The starting design is a 69-residue helical minibinder that lays its first helix along a largely helical face of the target, the terminase small subunit of an Alphaproteobacteria bacterium.

Target sequence: MTDAAKNNQEIDQELDALATIIKRAERDLADDKMLTIGGLPERTQAVCAKVAEMPVEDGRQYTARLNALISELDTLGKNIASQQQDLLERLTKMDDENPAQNEPEQNGPGQT

Starting design: MKKILKILEIKLEIQEIIVELKKIILKILKDFGNPSGKTAFFYKEIYESEKALKKLKKRIREIKRKIKK

The two are predicted to dock like this:
Amino acid sequence: MTDAAKNNQEIDQELDALATIIKRAERDLADDKMLTIGGLPERTQAVCAKVAEMPVEDGRQYTARLNALISELDTLGKNIASQQQDLLERLTKMDDENPAQNEPEQNGPGQT
Amino acid sequence: MKKILKILEIKLEIQEIIVELKKIILKILKDFGNPSGKTAFFYKEIYESEKALKKLKKRIREIKRKIKK
Repeated sequence: MTDAAKNNQEIDQELDALATIIKRAERDLADDKMLTIGGLPERTQAVCAKVAEMPVEDGRQYTARLNALISELDTLGKNIASQQQDLLERLTKMDDENPAQNEPEQNGPGQT
Repeated sequence: MKKILKILEIKLEIQEIIVELKKIILKILKDFGNPSGKTAFFYKEIYESEKALKKLKKRIREIKRKIKK
């Protein structure tokens, strides 16, 4: 039970570290900070390799946590896409007089 | 333009991670015998995610070309 227990502990710790990096990136994005996710691709590949080497019944226990990571990454990606769209709209507005892209979200009540 | 490029490069990294995670989940489901038919769903999800990755790479190349001009 020694090697399997050590592998599970390492994978649990790495999954927690990945989740922490993602949550920090989400918070930094919400605060309009420039963010990086340095190390995340390499660490994800390493944990995936470890999970792939596990006995199948041990690996299955991580599917819920892996799905949770995917959901958090998908949310982060969508929030980044919103920030990108807002930036593109501002750049287009500054370059082209005043395109009618900012009005459609409401009937144009003129509050902002 | 350089802010847009940085944002897209981060999104590219995130998309690569999502693809890797989906692939390992698919492997687990296949090895365990696909108890709920989720394997087909993940094949589709991986395919769509890889398409999105290719589109993002093309968009990054286009923006890099615009910055040089």

Near the binder's N-terminus, Ile4, Ile7 and Leu8 sit against the target's stretch from Gln84 to Leu91, while Lys6 and Ile10 meet a target loop carrying Met34, Leu35 and Ile37. The middle of the helix presents Ile14, Ile17, Ile18, Leu21, Ile24 and Ile25 to a mostly nonpolar target surface that includes Leu40, Thr44, Cys48, Leu66, Ile70 and Leu73. At the far end, Ile28 and Phe32 reach the target's Arg60 region.

All structures and effects on binding described here come from computation, not measurement. Each variant is compared with the baseline, the best design up to that point, and mutations always refer to the binder.

Predicted engagement of the target by the Ile24→Thr/Ile25→Leu/Asp31→Asn variant is about unchanged. The smaller Thr24 keeps the target's Cys48 and Val51, but both it and binder Lys27 lose touch with target Ala52. Leu25 adds the target's Thr63 to Leu66 and Asn67, and Asn31 rests on target Val56 as the aspartate does. Gains and losses may cancel, and the baseline stays.

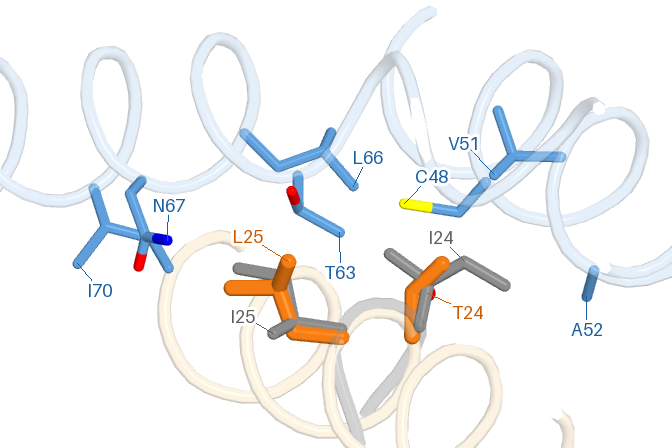
Ile24→Thr and Ile25→Leu beside the target's Cys48, Val51, Ala52, Thr63, Leu66 and Asn67, with old side chains gray, new ones orange and target residues blue. The close-ups each come from a single predicted structure, whose polar contacts are dashed; a bond that most other predictions lack is treated as absent in the text.

The thing to know about Phe32→Ala/Phe42→Tyr is that it strengthens the predicted interaction. Ala32 gives up the target's Val56 but still touches Arg60. On the binder's second helix, Phe42 only grazes target Asn67, whereas the hydroxyl added by Tyr42 allows a hydrogen bond to it. That bond is a plausible source of the gain, though shedding the ring at position 32 could also help. Both mutations enter the baseline.

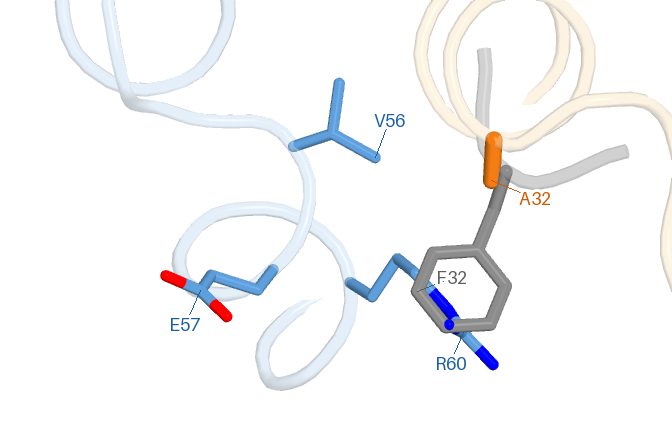
Phe32→Ala near the target's Val56, Glu57 and Arg60.

For the Ile18→Leu/Glu20→His/Asp31→Tyr variant, predicted binding deteriorates. Leu18 adds the target's Ile70 to Leu73, while His20 and Tyr31 keep their predecessors' target partners, Gln45 and Val56. Elsewhere, binder Lys11 gains a hydrogen bond to target Gln84, but Ile24 slips off target Ala52 and Ala32 off target Arg60. The far end of the helix may be seated less well, and the variant is dropped.

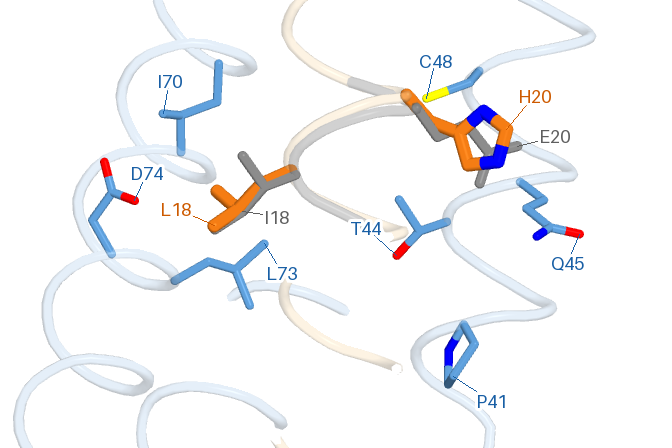
Ile18→Leu and Glu20→His with the target's Gln45, Ile70 and Leu73.

With Lys3→Arg/Ile7→Val, the binder is predicted to perform like the baseline. Lys3 lies against the target's Leu87, whereas Arg3 finds no lasting partner. Val7, a carbon shorter than isoleucine, still reaches target Gln84. This end of the helix seems to tolerate small losses, and neither mutation is kept.

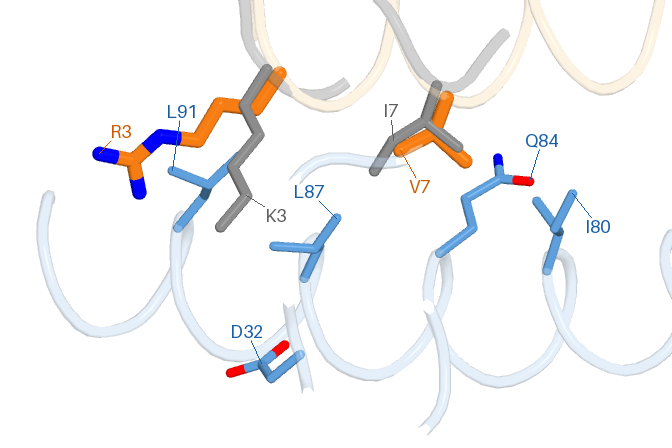
Lys3→Arg and Ile7→Val near the target's Asp32, Gln84 and Leu87.

Swapped into the baseline, Lys3→Tyr/Ala32→Val makes little difference to modelled binding. Tyr3 also lets go of the target's Leu87, while Val32 recovers target Val56 alongside Arg60. Binder Ile24 picks up target Val51, and Glu20 loses target Gln45. Refilling the space at position 32 brings no evident benefit here, so alanine stays.

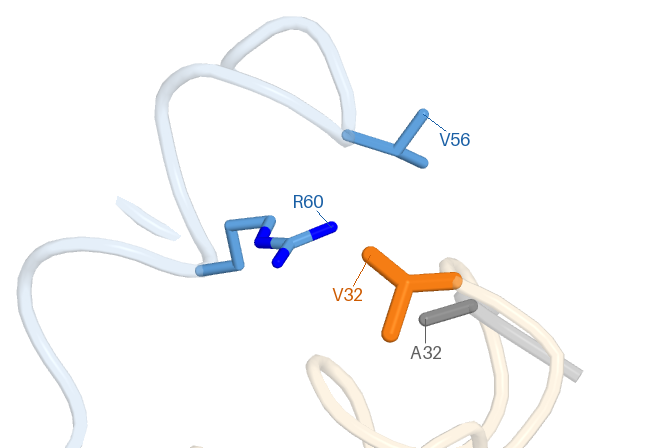
Ala32→Val beside the target's Val56 and Arg60.

Engagement by the Ile18→Glu/Leu21→Ala/Ala32→Met variant wanes in the prediction. Leu21 spans the target's Thr44, Leu69 and Ile70, of which Ala21 reaches only Ile70. Glu18 hydrogen-bonds to the backbone of target Asp74 but brings its negative charge close to that residue's own. Lost nonpolar packing and charge repulsion are both likely costs, and Met32's added contact with target Val56 does not rescue the variant.

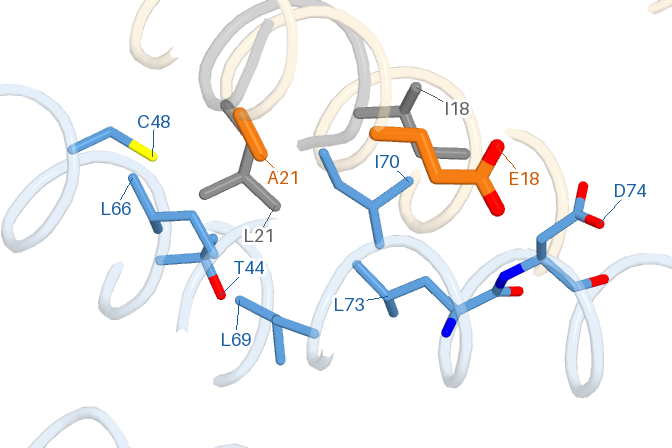
Ile18→Glu and Leu21→Ala among the target's Thr44, Leu69, Ile70, Leu73 and Asp74.

Lys6→Arg/Leu21→Asn/Arg59→Tyr weakens the computed interaction. Asn21 touches the target's Cys48 and Ile70 but loses Thr44 and Leu69, placing a polar amide in greasy surroundings. Arg6 has less hold on target Met34 than the lysine, and Tyr59, on the second helix, only skims the target. Binder residues 20, 24 and 28 also shed contacts. Position 21 is the likeliest cause, though it is not changed alone, and the baseline stands.

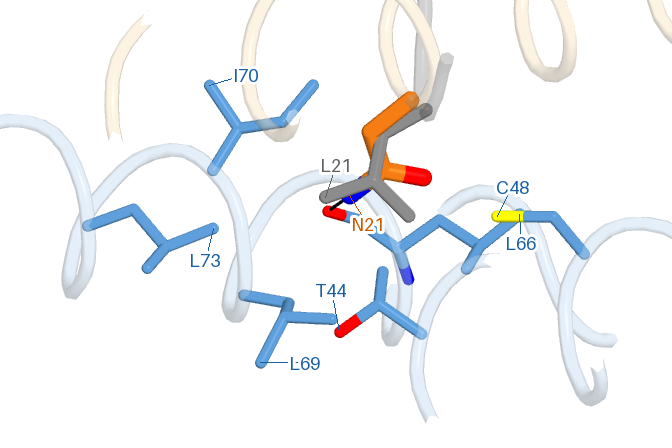
Leu21→Asn with the target's Thr44, Cys48, Leu69 and Ile70.

For the Leu8→Asn/Ile17→Thr/Lys22→Tyr variant, binding is predicted to improve. Asn8 replaces a nonpolar contact with the target's Gln84 by a hydrogen bond, a natural match for an amide, and binder Lys11 bonds to the same glutamine. Thr17 keeps the target's Leu40, Thr44 and Leu73 but releases Pro41. Tyr22 offers target Ile70 an aromatic ring in place of a charged chain. Binder Ile14 and Ile24 also gain target Ile37 and Val51, respectively. The credit cannot be divided, and all three mutations are carried forward.

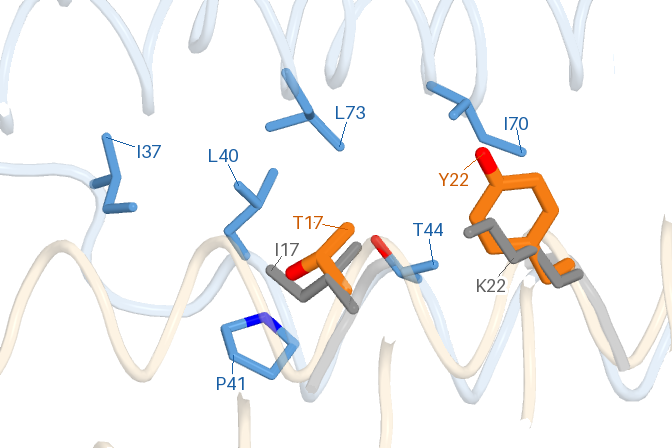
Ile17→Thr and Lys22→Tyr near the target's Leu40, Pro41, Thr44, Ile70 and Leu73.

Given Ile24→Leu/Ile25→Leu, the binder is expected to match the baseline. Leu24 keeps the same target neighbors, Cys48, Val51, Ala52 and Leu66, while Leu25 trades target Asn67 for Thr63. Binder Lys27 gains a hydrogen bond to the backbone of target Ala52, but Ile28 loses some packing and Tyr42 loses its bond to target Asn67. That bond therefore looks replaceable. The isoleucines stay.

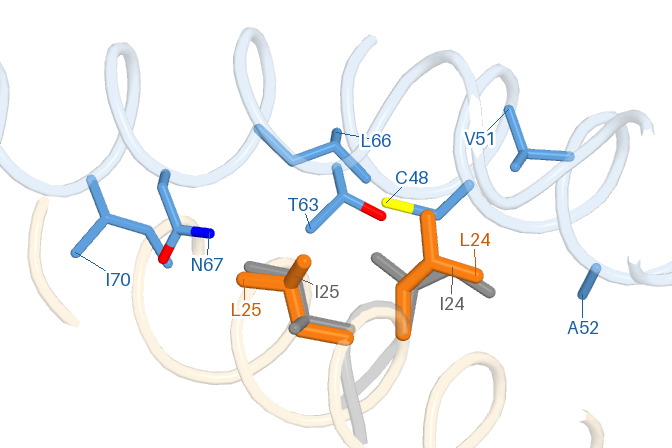
Ile24→Leu and Ile25→Leu against the target's Cys48, Val51, Ala52, Thr63, Leu66 and Asn67.

Introduced into the baseline, Ile18→Ala/Tyr42→His severely impairs predicted binding. Ala18 hardly reaches the target's Leu73, and the shorter His42 neither bonds to target Asn67 nor settles against anything else. Binder Ile28 also comes away from target Val51 and Thr63. Removing support from both binder helices at once may explain the size of the drop, and the variant is discarded.

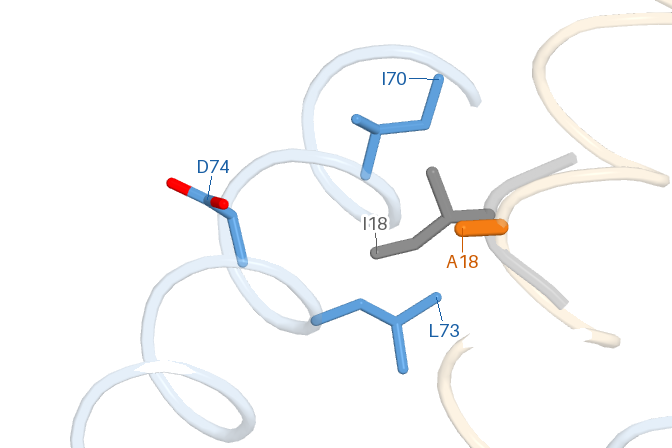
Ile18→Ala facing the target's Ile70, Leu73 and Asp74.

Modelled engagement by the Ile10→Leu/Leu21→Trp variant falls sharply. The complex has no reliable placement, so new contacts cannot be read. In the baseline, Ile10 lies on the target's Leu35 and Ile37, and Leu21 fits among target Thr44, Leu69 and Ile70. An indole may be too large for the latter site, but Leu10 could also be responsible. Neither is kept.

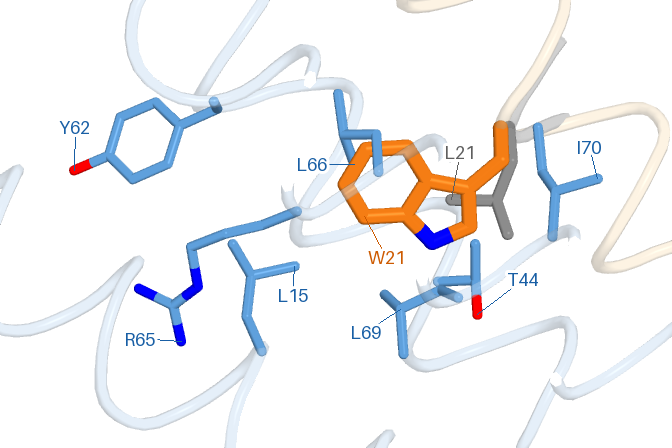
Leu21→Trp laid onto the baseline's pose, with the target's Thr44, Tyr62, Leu66, Leu69 and Ile70.

Glu13→Asp/Arg59→Phe leaves the predicted interaction much as it is. Asp13 keeps both the negative charge and the contacts with the target's Ile37 and Pro41, although binder Ile14 loses target Ile37. Phe59, like the arginine, merely brushes target Gln84. Neither changes the character of the interface much, and the baseline stands.

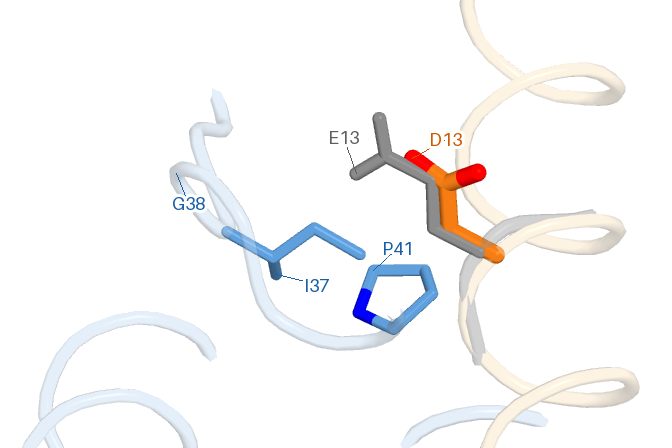
Glu13→Asp beside the target's Ile37, Gly38 and Pro41.

For the Ile7→His/Leu21→Arg variant, predicted binding deteriorates badly. No dependable arrangement of the two chains emerges. His7 replaces a side chain lying on the target's Gln84, and in the baseline's pose Arg21 would bring a long, charged group up against target Leu69 and Ile70. The cost of burying that charge is a reasonable suspect, though histidine is not cleared. The variant is dropped.

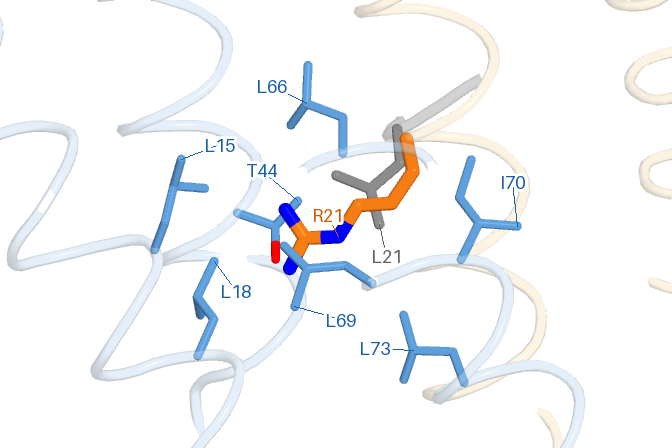
Leu21→Arg laid onto the baseline's pose, with the target's Thr44, Leu66, Leu69, Ile70 and Leu73.

With Ile10→Leu/Ile28→Met, the binder is predicted to fall far below the baseline. Its position on the target is again uncertain. Ile28 normally nestles against the target's Val51, Gly59, Arg60 and Thr63, where a longer, flexible methionine may fit poorly. Yet Leu10 also appears in the poorly placed Trp21 variant, so this mild-looking swap could account for both results. Both isoleucines are retained.

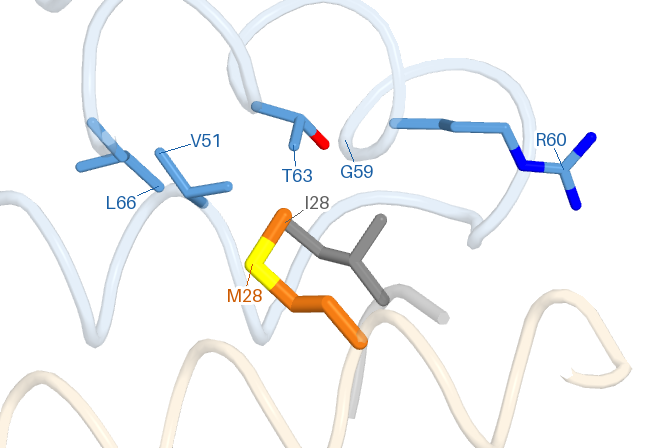
Ile28→Met near the target's Val51, Gly59, Arg60 and Thr63.

Placed in the baseline, Ile4→Leu/Ile7→Tyr does not appreciably alter computed binding. Leu4 shifts from the target's Leu91 to Gln84, and Tyr7 reaches target Ile80 as well as Gln84. Position 7 seems to have room for a ring, but the pair offers no net gain and is not adopted.

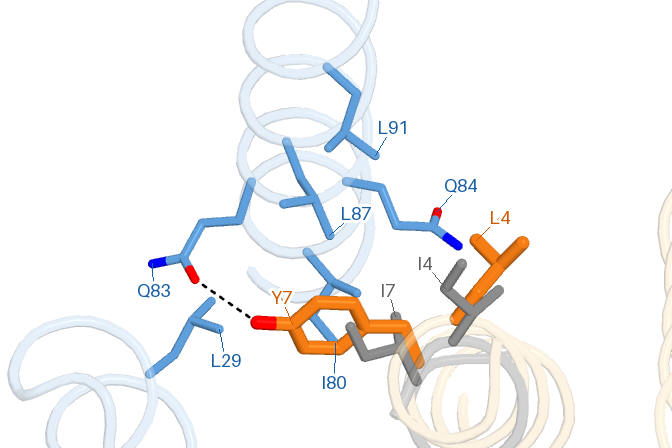
Ile4→Leu and Ile7→Tyr along the target's Ile80, Gln84, Leu87 and Leu91.

Predicted engagement by the Ile7→Leu/Asn8→Leu variant holds steady. Leu7 adds the target's Ile80, while Leu8 goes back to simple packing against target Gln84. Binder Lys11 loses target Ile80 and its own hydrogen bond to Gln84, and Ile4 leaves target Leu91. The bonds to the glutamine appear dispensable, at least with Leu7 present. The baseline is unchanged.

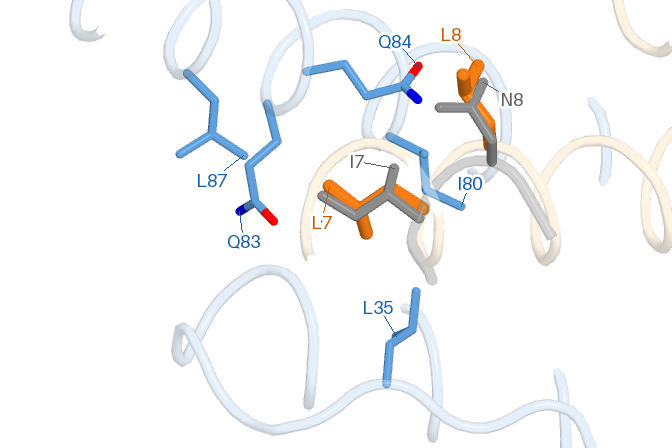
Ile7→Leu and Asn8→Leu near the target's Ile80, Gln83 and Gln84.

Ile7→Leu/Ile10→Trp strengthens the modelled interaction. Trp10 keeps the target's Leu35 and Ile37 and extends to Met34, its broad ring suiting the loop's nonpolar side chains. Leu7 touches target Ile80 and Gln83 in addition to Gln84. Binder Lys3 forms a salt bridge with target Asp32, and Glu20 regains target Gln45. Since Leu7 brings no gain when paired with Leu8, tryptophan is the likelier contributor. Both mutations join the baseline.

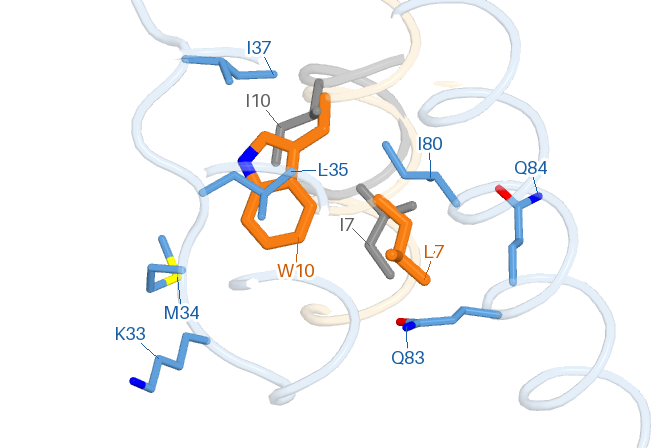
Ile7→Leu and Ile10→Trp with the target's Met34, Leu35, Ile37, Ile80, Gln83 and Gln84.

For the Glu13→Leu/Glu20→Ile variant, binding is expected to improve. Leu13 meets the same target residues as the glutamate, Ile37 and Pro41, but without holding a charge against them. Glu20 touches only the target's Gln45, whereas Ile20 also covers Pro41, Thr44 and Cys48. The wider nonpolar face probably outweighs the contacts that binder Ile24 and Ile28 lose with target Leu66 and Val51, respectively. Both mutations are carried forward.

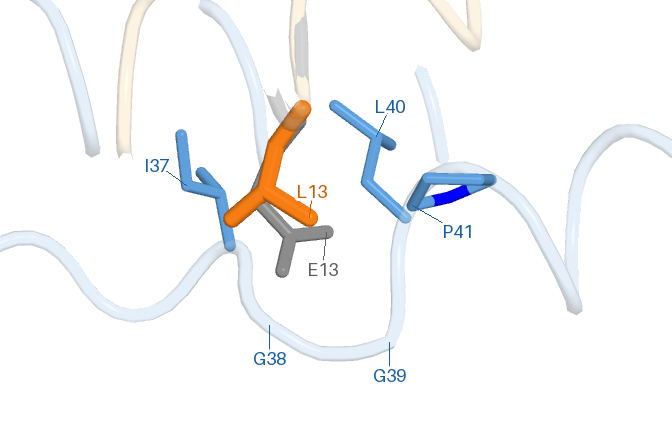
Glu13→Leu beside the target's Ile37, Leu40 and Pro41.

With Trp10→Ile/Ile25→Met, the binder underperforms the baseline in the prediction. Ile10 retains the target's Leu35 and Ile37 but gives up Met34. Met25 adds target Thr63, and binder Asn8 picks up a hydrogen bond to target Gln84, without making up the difference. This supports a role for the tryptophan, although Met25 may carry a cost of its own. The variant is set aside.

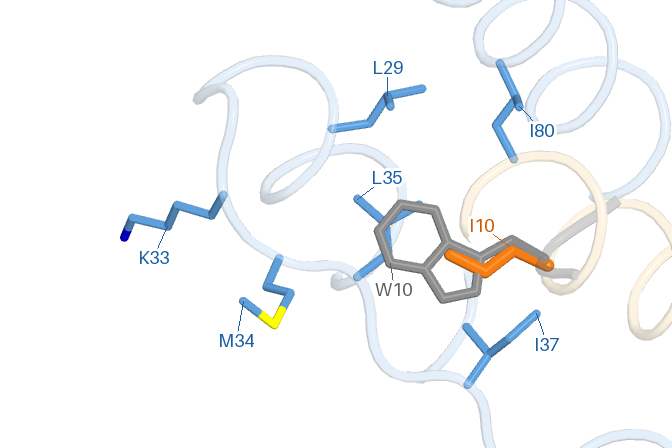
Trp10→Ile against the target's Met34, Leu35 and Ile37.

The best design overall is the baseline reached with Glu13→Leu/Glu20→Ile. Relative to the start, it carries Ile7→Leu/Leu8→Asn/Ile10→Trp/Glu13→Leu/Ile17→Thr/Glu20→Ile/Lys22→Tyr/Phe32→Ala/Phe42→Tyr. Its predicted binding is far better, and its interface is modelled with confidence.

Final design: MKKILKLNEWKLLIQETIVILYKIILKILKDAGNPSGKTAFYYKEIYESEKALKKLKKRIREIKRKIKK

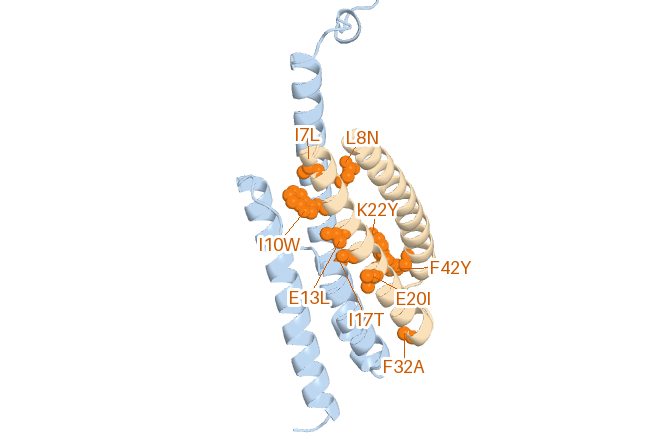
The whole final complex, with the target pale blue, the binder pale orange and the side chains that differ from the start as orange spheres.

The predictions favor a long helix with a broad nonpolar face, though every lesson here rests on mutations made in combination. At its center, they favor Leu21 against the target's Thr44, Leu69 and Ile70, Ile18 on target Leu73, and Ile28 by target Gly59, Arg60 and Thr63. Binder Ile14, Ile24 and Ile25 fill out that face. The preferred flanks have a large aromatic at position 10 over the target's Met34, Leu35 and Ile37, and aliphatic side chains at 13 and 20 around target Pro41. Thr17 and Tyr22 belong to a favorable combination, as do a small residue at 32 and a tyrosine at 42 that can hydrogen-bond to target Asn67. Binder positions 3, 4, 7, 8 and 59 appear more forgiving.

The predictions argue against making position 21 tiny, polar, charged or bulky, against an acid at 18 beside the target's Asp74, and against shortening 18 and 42 together. Leucine at 10 and methionine at 28 also warrant caution, since they appear only in variants with no reliable modelled fit to the target.